# An antibody Fv against a macadamia trypsin/subtilisin inhibitor-like protein

Target sequence: MEPFPNCTSCTCAKEACADHFPAGTKVKWPELLGVKGKEAVQVIKKENELVTPWLIAKHDIFLHYVCCDRVFVIVDSENRDPEALVCAIPRVG

Starting antibody: VH: EVQLLESGPELVRLGASVKVSCKASGYTFTDYIMYWVKQSHGKSLEWIGYIAPRDGYTSYNQKFKGKATLTVDKSSSTAFMHLNSLTSEDSAVYYCARLNPGSATEFYLDYWGQGTSVTVSS VL: DIVMTQAAPSVPVTPGESVSISCRSSKSLEYFDGNIFLYWFLQRPGQSPQLLIYRVSNRYSGVPDRFSGSGSGTAFTLRISKVEAEDVGVYYCMQNYLSSLTFGGGTKLDVK

Modelled complex:
């Protein structure tokens, strides 16, 4: 079983992140656009237990890093407001 | 081993400008965001801003917008901070620090430069 | 901005004794998911700051177990058991709850 790649600021690994999951594992959530961030976090936790969902702001510093076992829940807020709406498709990487 | 080596002490005149450098070694420079932090004499630490070396993206503490400009030279693995229109309030030690996200979204400022003392004189 | 307050500017201590350093935030640092974004740094004389504790109570790599952190909401404590001479320096709390960082004013550990 291959370990997950180390976190990096290089976006070249994003598409490859899906390859580290067993076949059939859900790795992206287009249906969560417009859902409250805190609710989207709960959906992702339930649907893929191999990842950690993180609610972050739309210009957050961590957007410059890629980690394959983490899913950003990017909300339309500058300060990580859990009631703000998801503004980008959550996906691994 | 990871090292951040800052440029030497600066004694500069009121109203002038200064450019502090931070040369990174021991890691892939473009893989980590660089923070800049100010420490005024006898006072606490204040963040200035950060730069993502891969694409040059910057974000600044509102207090330092217009005062500080952050840049990088990827070919020399060096980050720069330019301070303009210096006043006595700008006299401080300035640090660069690397942000390491760990295995998740951790906020580890794990390696710091040795600090650059800037002294503004009339 | 969230104001971080360290009420004691210095704390005297004798080697071998234990000490606690307090930090208070102007706003709760607890996030809806249970994470608390409070950090501790040590700056030894003539040195740059170094990370000691992340997210309240987790020791960073290489930090001795005599350092421990605790707290919740707006009140936080760094405890140093069996203080050693090398523990001298200024201790800073820091928050990263919002997109901008703020540091406490620092507490100098004055080791006699």
């Amino acid at each position: 079983m291959e370990p997950f790649p180390n976190c990096t600021s290089c976006t070249c690994a994003k598409e490859a992140c899906a390859d580290h999951f067993p076949a059939g594992t859900k790795v992206k959530w287009p249906e969560l656009l417009g859902v409250k961030g805190k609710e989207a976090v709960q959906v992702i936790k339930k649907e893929n237990e191999l990842v950690t969902p993180w609610l972050i702001a739309k210009h957050d510093i961590f957007l410059h890093y890629v980690c394959c076992d983490r899913v950003f829940v990017i909300v339309d807020s500058e300060n990580r407001d859990p009631e703000a709406l998801v503004c980008a498709i959550p996906r691994v990487g | 081993e990871v090292q951040l080596l800052e440029s030497g002490p600066e004694l500069v005149r009121l109203g002038a400008s200064v450019k502090v450098s931070c040369k990174a070694s021991g890691y892939t420079f473009t893989d980590y965001i660089m923070y800049w932090v100010k420490q005024s004499h006898g006072k606490s630490l204040e963040w200035i801003g950060y730069i993502a070396p891969r694409d040059g993206y910057t974000s600044y503490n509102q207090k330092f917008k217009g005062k500080a400009t952050l840049t990088v030279d990827k070919s020399s693995s060096t980050a720069f901070m330019h301070l303009n229109s210096l006043t006595s309030e700008d006299s401080a030690v300035y640090y660069c620090a690397r942000l390491n996200p760990g295995s998740a979204t951790e906020f580890y400022l794990d390696y710091w430069g040795q600090g650059t003392s800037v002294t503004v004189s009339s | 901005d969230i104001v971080m307050t360290q009420a004691a500017p210095s704390v005297p201590v004798t080697p071998g004794e234990s000490v606690s350093i307090s930090c208070r935030s102007s706003k709760s640092l607890e996030y809806f998911d249970g994470n608390i974004f409070l950090y501790w740094f040590l700056q030894r004389p003539g040195q740059s700051p170094q990370l000691l504790i992340y997210r309240v109570s987790n020791r960073y790599s290489g930090v001795p177990d005599r350092f421990s952190g605790s707290g919740s909401g707006t009140a936080f404590t760094l405890r140093i058991s069996k203080v050693e001479a090398e523990d001298v320096g200024v201790y800073y709390c820091m928050q990263n709850y919002l997109s901008s960082l703020t540091f406490g004013g620092g507490t100098k550990l004055d080791v006699k």

The target is a trypsin/subtilisin inhibitor-like protein from *Macadamia integrifolia*. The heavy chain initially covers the target's helical Ile61, Phe62 and His64 and neighboring Tyr65, while the light chain reaches toward target Trp54 and the loop from Asn79 to Pro82.

All structures and binding effects here are predicted by computation, and none is measured. Numbering runs sequentially along each chain. Each step modifies the parent sequence, the best design so far.

## Around target Phe62 and Tyr65

The first step is light-chain F37W, where Phe37 only grazes target Trp54 and Arg80. The substitution is predicted to be neutral and is not kept. Tryptophan merely brushes Arg80, so the larger ring seems to find little extra to hold.

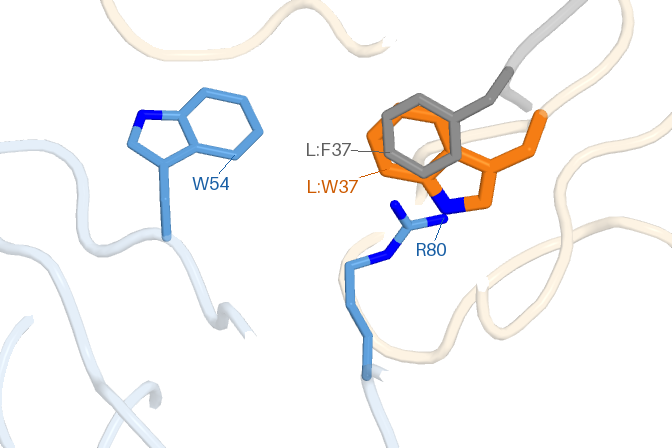
Light-chain F37W near target Trp54 and Arg80, with the old side chain in gray, the new one in orange and target residues in blue. Only one of the repeated predictions is pictured each time, with dashes for its possible hydrogen bonds; the text follows the consensus of the predictions, so the two can differ.

Heavy-chain F107H replaces a ring that rests on target Phe62. Predicted binding is essentially unchanged, and the parent stays. The antibody adopts a different pose with histidine against target Arg80, perhaps trading one contact for another.

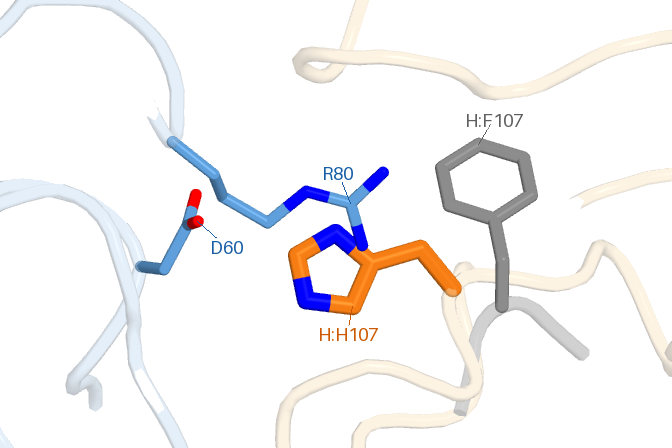
Heavy-chain F107H with target Asp60 and Arg80, the old binder superposed on the new pose.

Next, heavy-chain I33M and L99P accompany light-chain F32R. Ile33 and Leu99 both contact target Ile61 and Tyr65 and hydrogen-bond to Tyr65 through their backbones; Ile33 also meets His64. Light-chain Phe32 touches target Lys38, Leu55 and Pro82. The combination is expected to hurt and is dropped. No reliable pose emerges, so the cause is unclear, though proline could distort the backbone beside Tyr65.

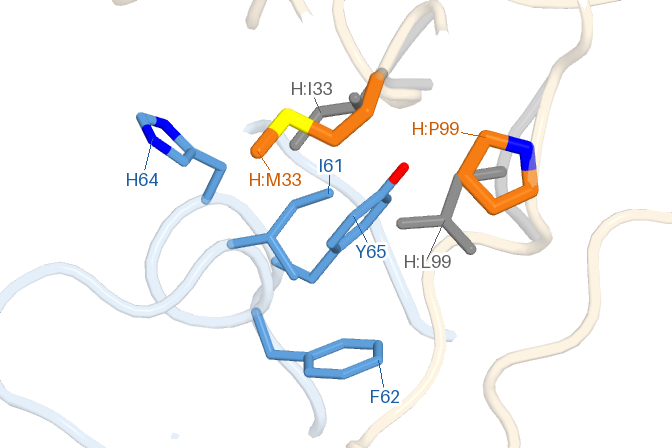
Heavy-chain I33M and L99P overlaid on the earlier pose, with target Ile61, Phe62, His64 and Tyr65.

Heavy-chain D31V, I33V and P101V come together. Besides Ile33, they replace Asp31, whose backbone bonds to target Ser9, and Pro101, which lies against target Phe62 and Tyr65. Predicted binding is improved, and this becomes the parent sequence. Val31 exchanges the Ser9 bond for packing on target Thr11, Val33 preserves isoleucine's contacts, and Val101 adds target Cys10, although light-chain Tyr31 loses target Pro82. Compact nonpolar side chains may suit this surface, but no single valine can be credited.

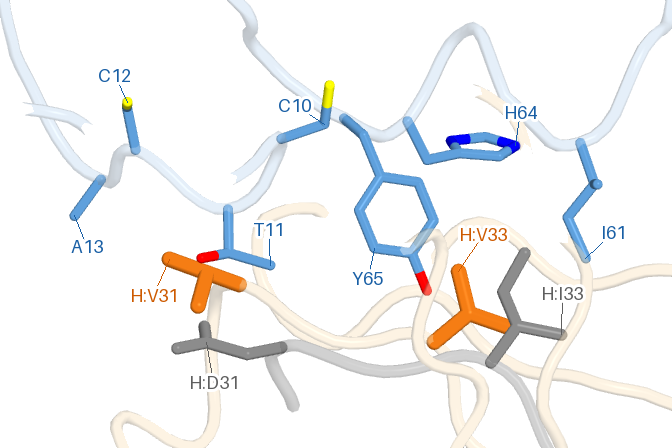
Heavy-chain D31V and I33V beside target Thr11, Ile61, His64 and Tyr65.

Heavy-chain V101L enlarges the residue touching target Cys10, Phe62 and Tyr65. This is predicted to be strongly deleterious, so valine stays. The complex cannot be modelled with confidence; a space that accepts proline and valine is probably too tight for leucine.

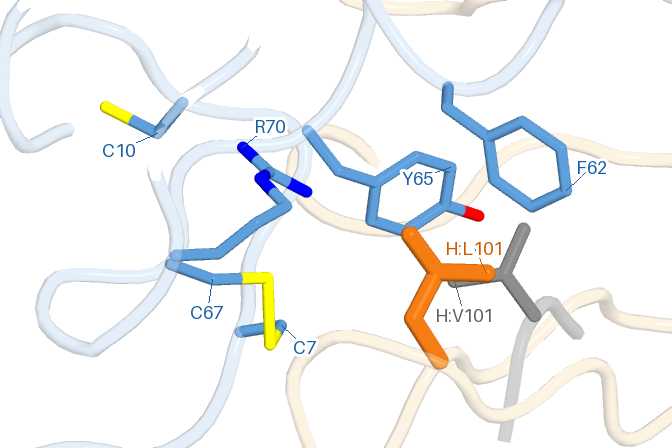
Heavy-chain V101L among target Cys10, Phe62 and Tyr65.

Heavy-chain Y32N removes a ring lying on target Thr11. Predicted binding is reduced, and the change is discarded. Asparagine scarcely reaches target Ser9 and Tyr65. New contacts elsewhere, including a hydrogen bond from heavy-chain Arg54 to the Ser9 backbone, apparently fail to replace the ring's packing.

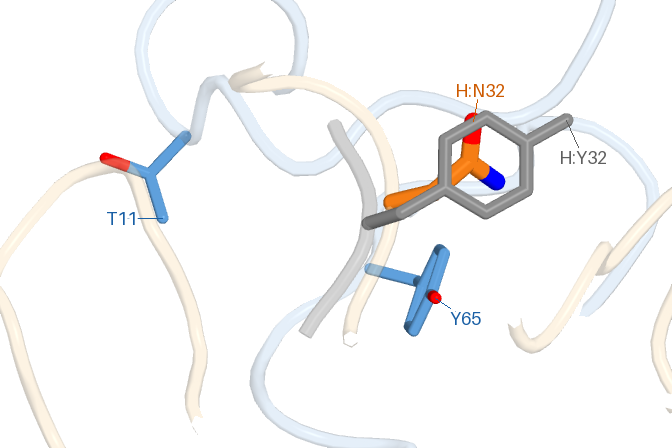
Heavy-chain Y32N near target Thr11 and Tyr65.

Heavy-chain T105D is combined with light-chain Y97F and L98P. Thr105 sits against target Trp54 and Phe62, while Tyr97 grazes target Asn79 and Leu98 packs against it. The set is expected to hurt severely and is rejected. With no dependable pose, the explanation is tentative: a charge beside aromatic rings or a proline in CDR-L3 could each be costly.

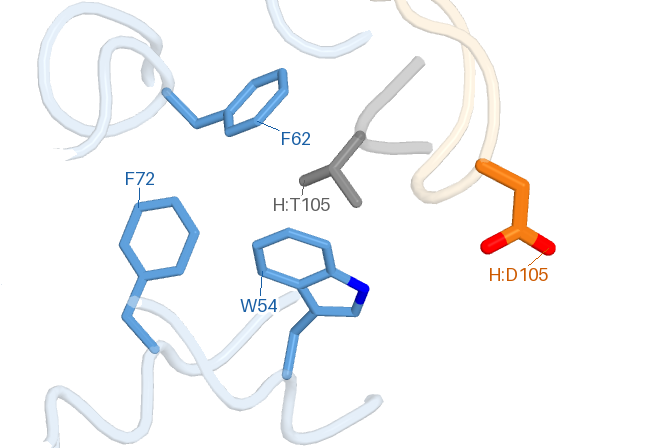
Heavy-chain T105D placed on the earlier pose, with target Trp54, Phe62 and Phe72.

## Around target His64 and Ile61

Heavy-chain Y57N and L99P alter the tyrosine on target His64 and the leucine on target Ile61 and Tyr65. Predicted binding is sharply reduced, and the parent is retained. As in the earlier L99P variant, the pose is unresolved. Proline is therefore a suspect, though it is never tested alone.

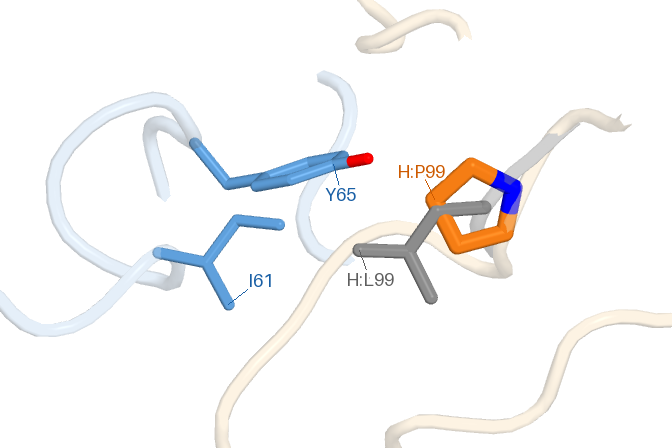
Heavy-chain L99P superposed on the earlier pose beside target Ile61 and Tyr65.

The same heavy-chain positions, with the same target partners, now receive Y57T and L99I. The pair is predicted to be deleterious and is set aside. Threonine still touches His64, and isoleucine keeps leucine's contacts and backbone bond. The contacts do not explain the loss, although both side chains change shape.

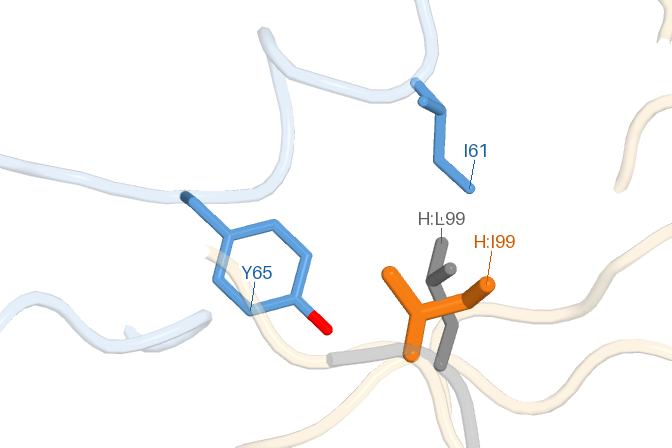
Heavy-chain L99I with target Ile61 and Tyr65.

Heavy-chain Y57E changes only the ring against target His64. It is expected to hurt, so tyrosine remains. Glutamate still reaches His64, and the light chain gains contacts with target Val41 and Pro82. Since asparagine and threonine also appear in poorer variants, a broad aromatic face probably suits this histidine best.

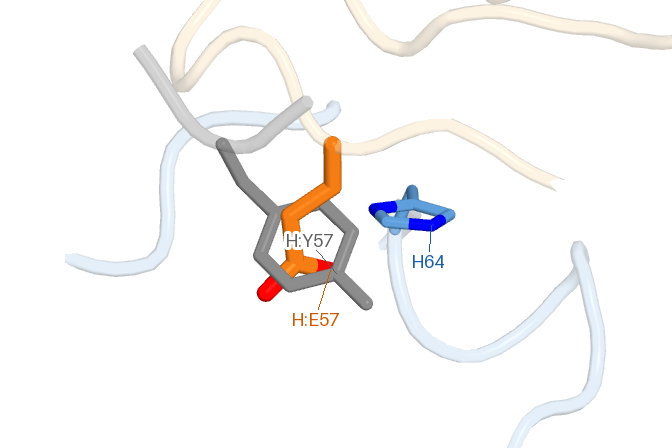
Heavy-chain Y57E against target His64.

Heavy-chain R54W replaces an arginine that now just brushes target Cys12 and Ala13. Predicted binding is reduced, and the parent stands. Tryptophan settles on target His64 and Tyr65, but the pose shifts: heavy-chain Tyr35 and Leu99 lose target Ile61, and Val101 loses target Phe62. The new packing seems to come at the expense of the central contacts.

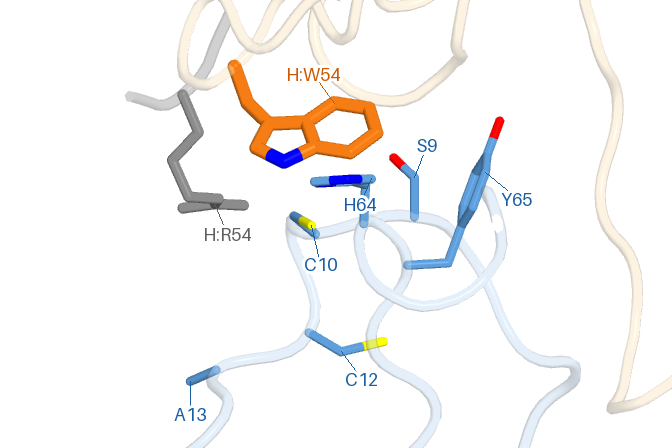
Heavy-chain R54W with target Cys12, Ala13, His64 and Tyr65.

## The target's Asn79 loop and the neighboring helix

Heavy-chain E106L is paired with light-chain F32R. Glu106 barely meets target Phe62, whereas Phe32 now lies against target Asn79, Asp81 and Pro82. The pair is predicted to be deleterious and is not adopted. In a shifted pose, Leu106 reaches target Pro3 and Phe4, and Arg32 forms a salt bridge with Asp81 but loses Pro82. Heavy-chain Thr105 also leaves target Trp54. An exposed salt bridge may not repay that lost packing.

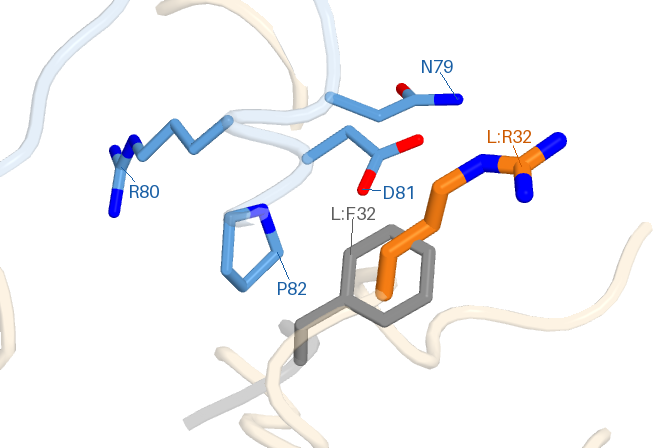
Light-chain F32R beside target Asn79, Arg80, Asp81 and Pro82.

Light-chain F32N and L98M change that same ring and the leucine on target Asn79. They are expected to hurt and are left behind. Methionine maintains the Asn79 contact, while Asn32 bonds to the Asn79 backbone but gives up the ring's packing. As with arginine, polar bonding may be a poor exchange here, though neither is tested alone.

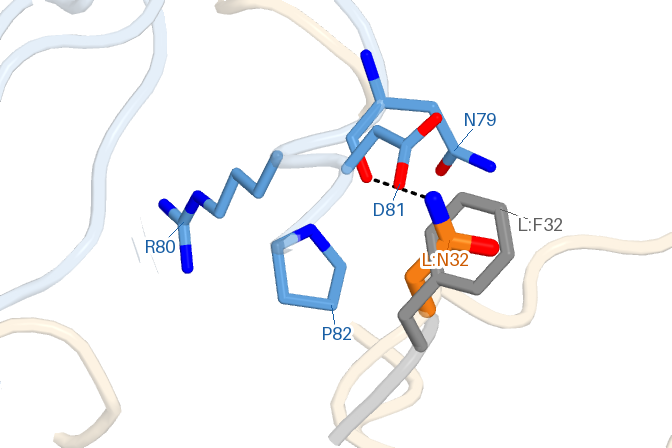
Light-chain F32N with the target loop from Asn79 to Pro82.

Heavy-chain V33F and A104I enlarge the valine against target Ile61, His64 and Tyr65 and an alanine grazing target Cys10. Predicted binding is greatly reduced, so neither is kept. No trustworthy pose is found. Phenylalanine may overcrowd a site that accommodates valine and isoleucine, but A104I could contribute.

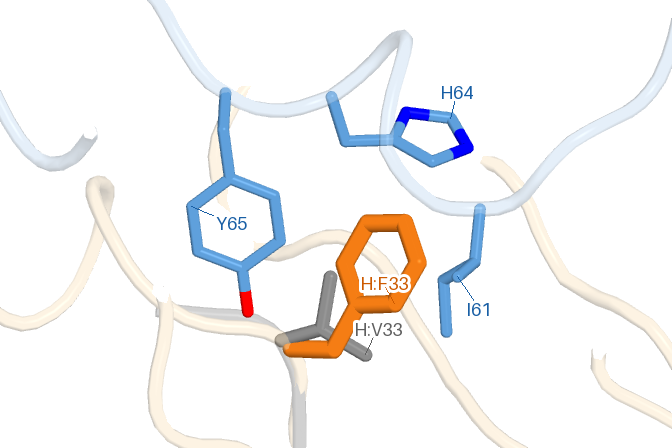
Heavy-chain V33F laid onto the earlier pose, with target Ile61, His64 and Tyr65.

Heavy-chain Y35S and L99N replace two residues covering target Ile61, with Leu99 also holding target Tyr65. This step is predicted to be deleterious and is abandoned. Neither new residue keeps a steady contact. The pose shifts, heavy-chain Val33 loses Tyr65, and heavy-chain Tyr57 moves from target His64 to His59. Small polar side chains probably cover Ile61 poorly.

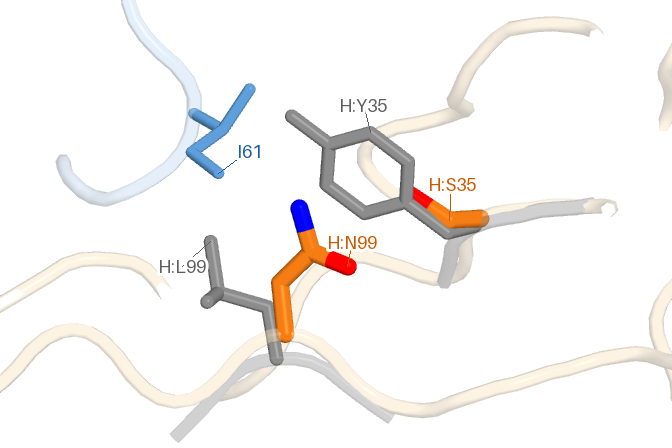
Heavy-chain Y35S and L99N near target Ile61, the old binder superposed on the new pose.

Heavy-chain Y32V and R54V join light-chain L98H. The old residues respectively rest on target Thr11, graze Cys12 and Ala13, and contact Asn79. The trio is expected to hurt, leaving the parent in place. Histidine keeps Asn79, but the valines only skim target Tyr65 and His64. The pose shifts, and heavy-chain Leu99 and Thr105 lose packing on target Tyr65 and Trp54, respectively. Removing the Tyr32 ring may again be part of the cost.

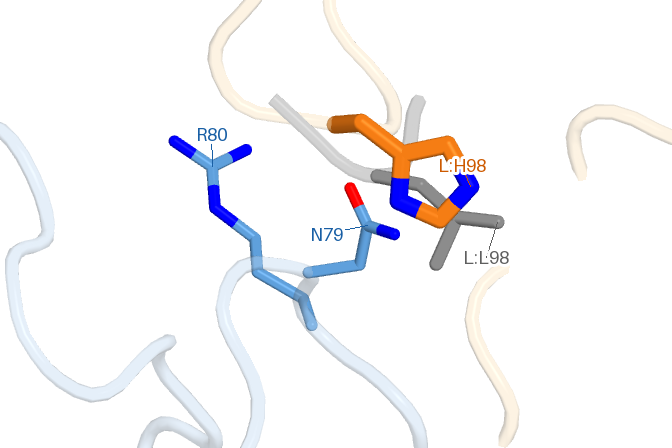
Light-chain L98H near target Asn79 and Arg80, with the old binder laid onto the new pose.

## The CDR3 loops

Light-chain N96L changes a residue with no consistent target contact. It is predicted to be beneficial and enters the parent sequence. Leucine makes no steady contact either, but the pose shifts. Heavy-chain Tyr50 hydrogen-bonds to target His64, and light-chain Phe32 and Leu98 form backbone-to-backbone bonds with target Asn79 and Ile61, respectively, as Leu98 stops packing on Asn79. The effect is presumably indirect, perhaps through the shape of CDR-L3.

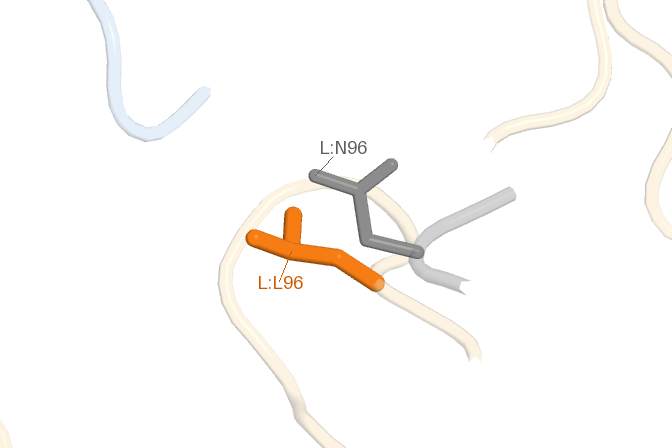
Light-chain N96L, with no target residue close enough to be drawn.

Heavy-chain A104Y and F107Y replace an alanine now touching target Trp54 and the phenylalanine on target Phe62. Predicted binding is improved, and both are carried forward. Tyr104 spreads across target Trp54, Leu55 and Phe62 and bonds to the Leu55 backbone. Tyr107 keeps Phe62 and bonds to target Arg80, while light-chain Tyr97 gains a bond to the target's Glu78 backbone. Each new tyrosine appears to combine ring packing with a useful hydroxyl, though their contributions cannot be separated.

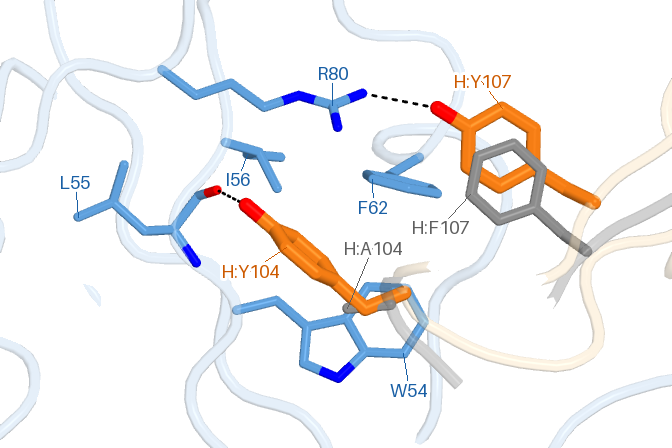
Heavy-chain A104Y and F107Y with target Trp54, Leu55, Phe62 and Arg80.

## What the target wants from a binder

The best design carries heavy-chain D31V, I33V, P101V, A104Y and F107Y and light-chain N96L. Its interface is confidently modelled, and its predicted binding is greatly improved over the start.

Final antibody: VH: EVQLLESGPELVRLGASVKVSCKASGYTFTVYVMYWVKQSHGKSLEWIGYIAPRDGYTSYNQKFKGKATLTVDKSSSTAFMHLNSLTSEDSAVYYCARLNVGSYTEYYLDYWGQGTSVTVSS VL: DIVMTQAAPSVPVTPGESVSISCRSSKSLEYFDGNIFLYWFLQRPGQSPQLLIYRVSNRYSGVPDRFSGSGSGTAFTLRISKVEAEDVGVYYCMQLYLSSLTFGGGTKLDVK

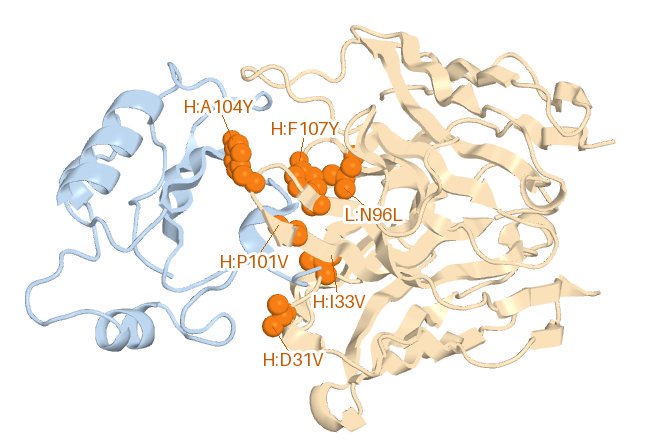
The whole final complex, with the target in pale blue, the binder in pale orange and side chains that differ from the start as orange spheres.

The predictions favor closely fitted nonpolar side chains over target Ile61, Phe62 and Tyr65: heavy-chain Val33, Leu99 and Val101. Around them they favor aromatics, with heavy-chain Tyr50 and Tyr57 on target His64, Tyr104 on Trp54 and Leu55, and Tyr107 between Phe62 and Arg80. On the light chain, they favor Phe32 along the target's Asn79 loop, Leu98 bonding through its backbone to target Ile61, and Leu96 as apparent indirect support.

Substitutions tested alone argue against leucine at heavy-chain 101, tryptophan at heavy-chain 54, and small or charged polar replacements for heavy-chain Tyr32 and Tyr57. Combined substitutions suggest, less certainly, avoiding bulk at heavy-chain 33, proline or polar residues at heavy-chain 99, and polar residues at light-chain 32. In these models, new contacts tend to pay when the packing on the target's helix and Tyr65 stays intact.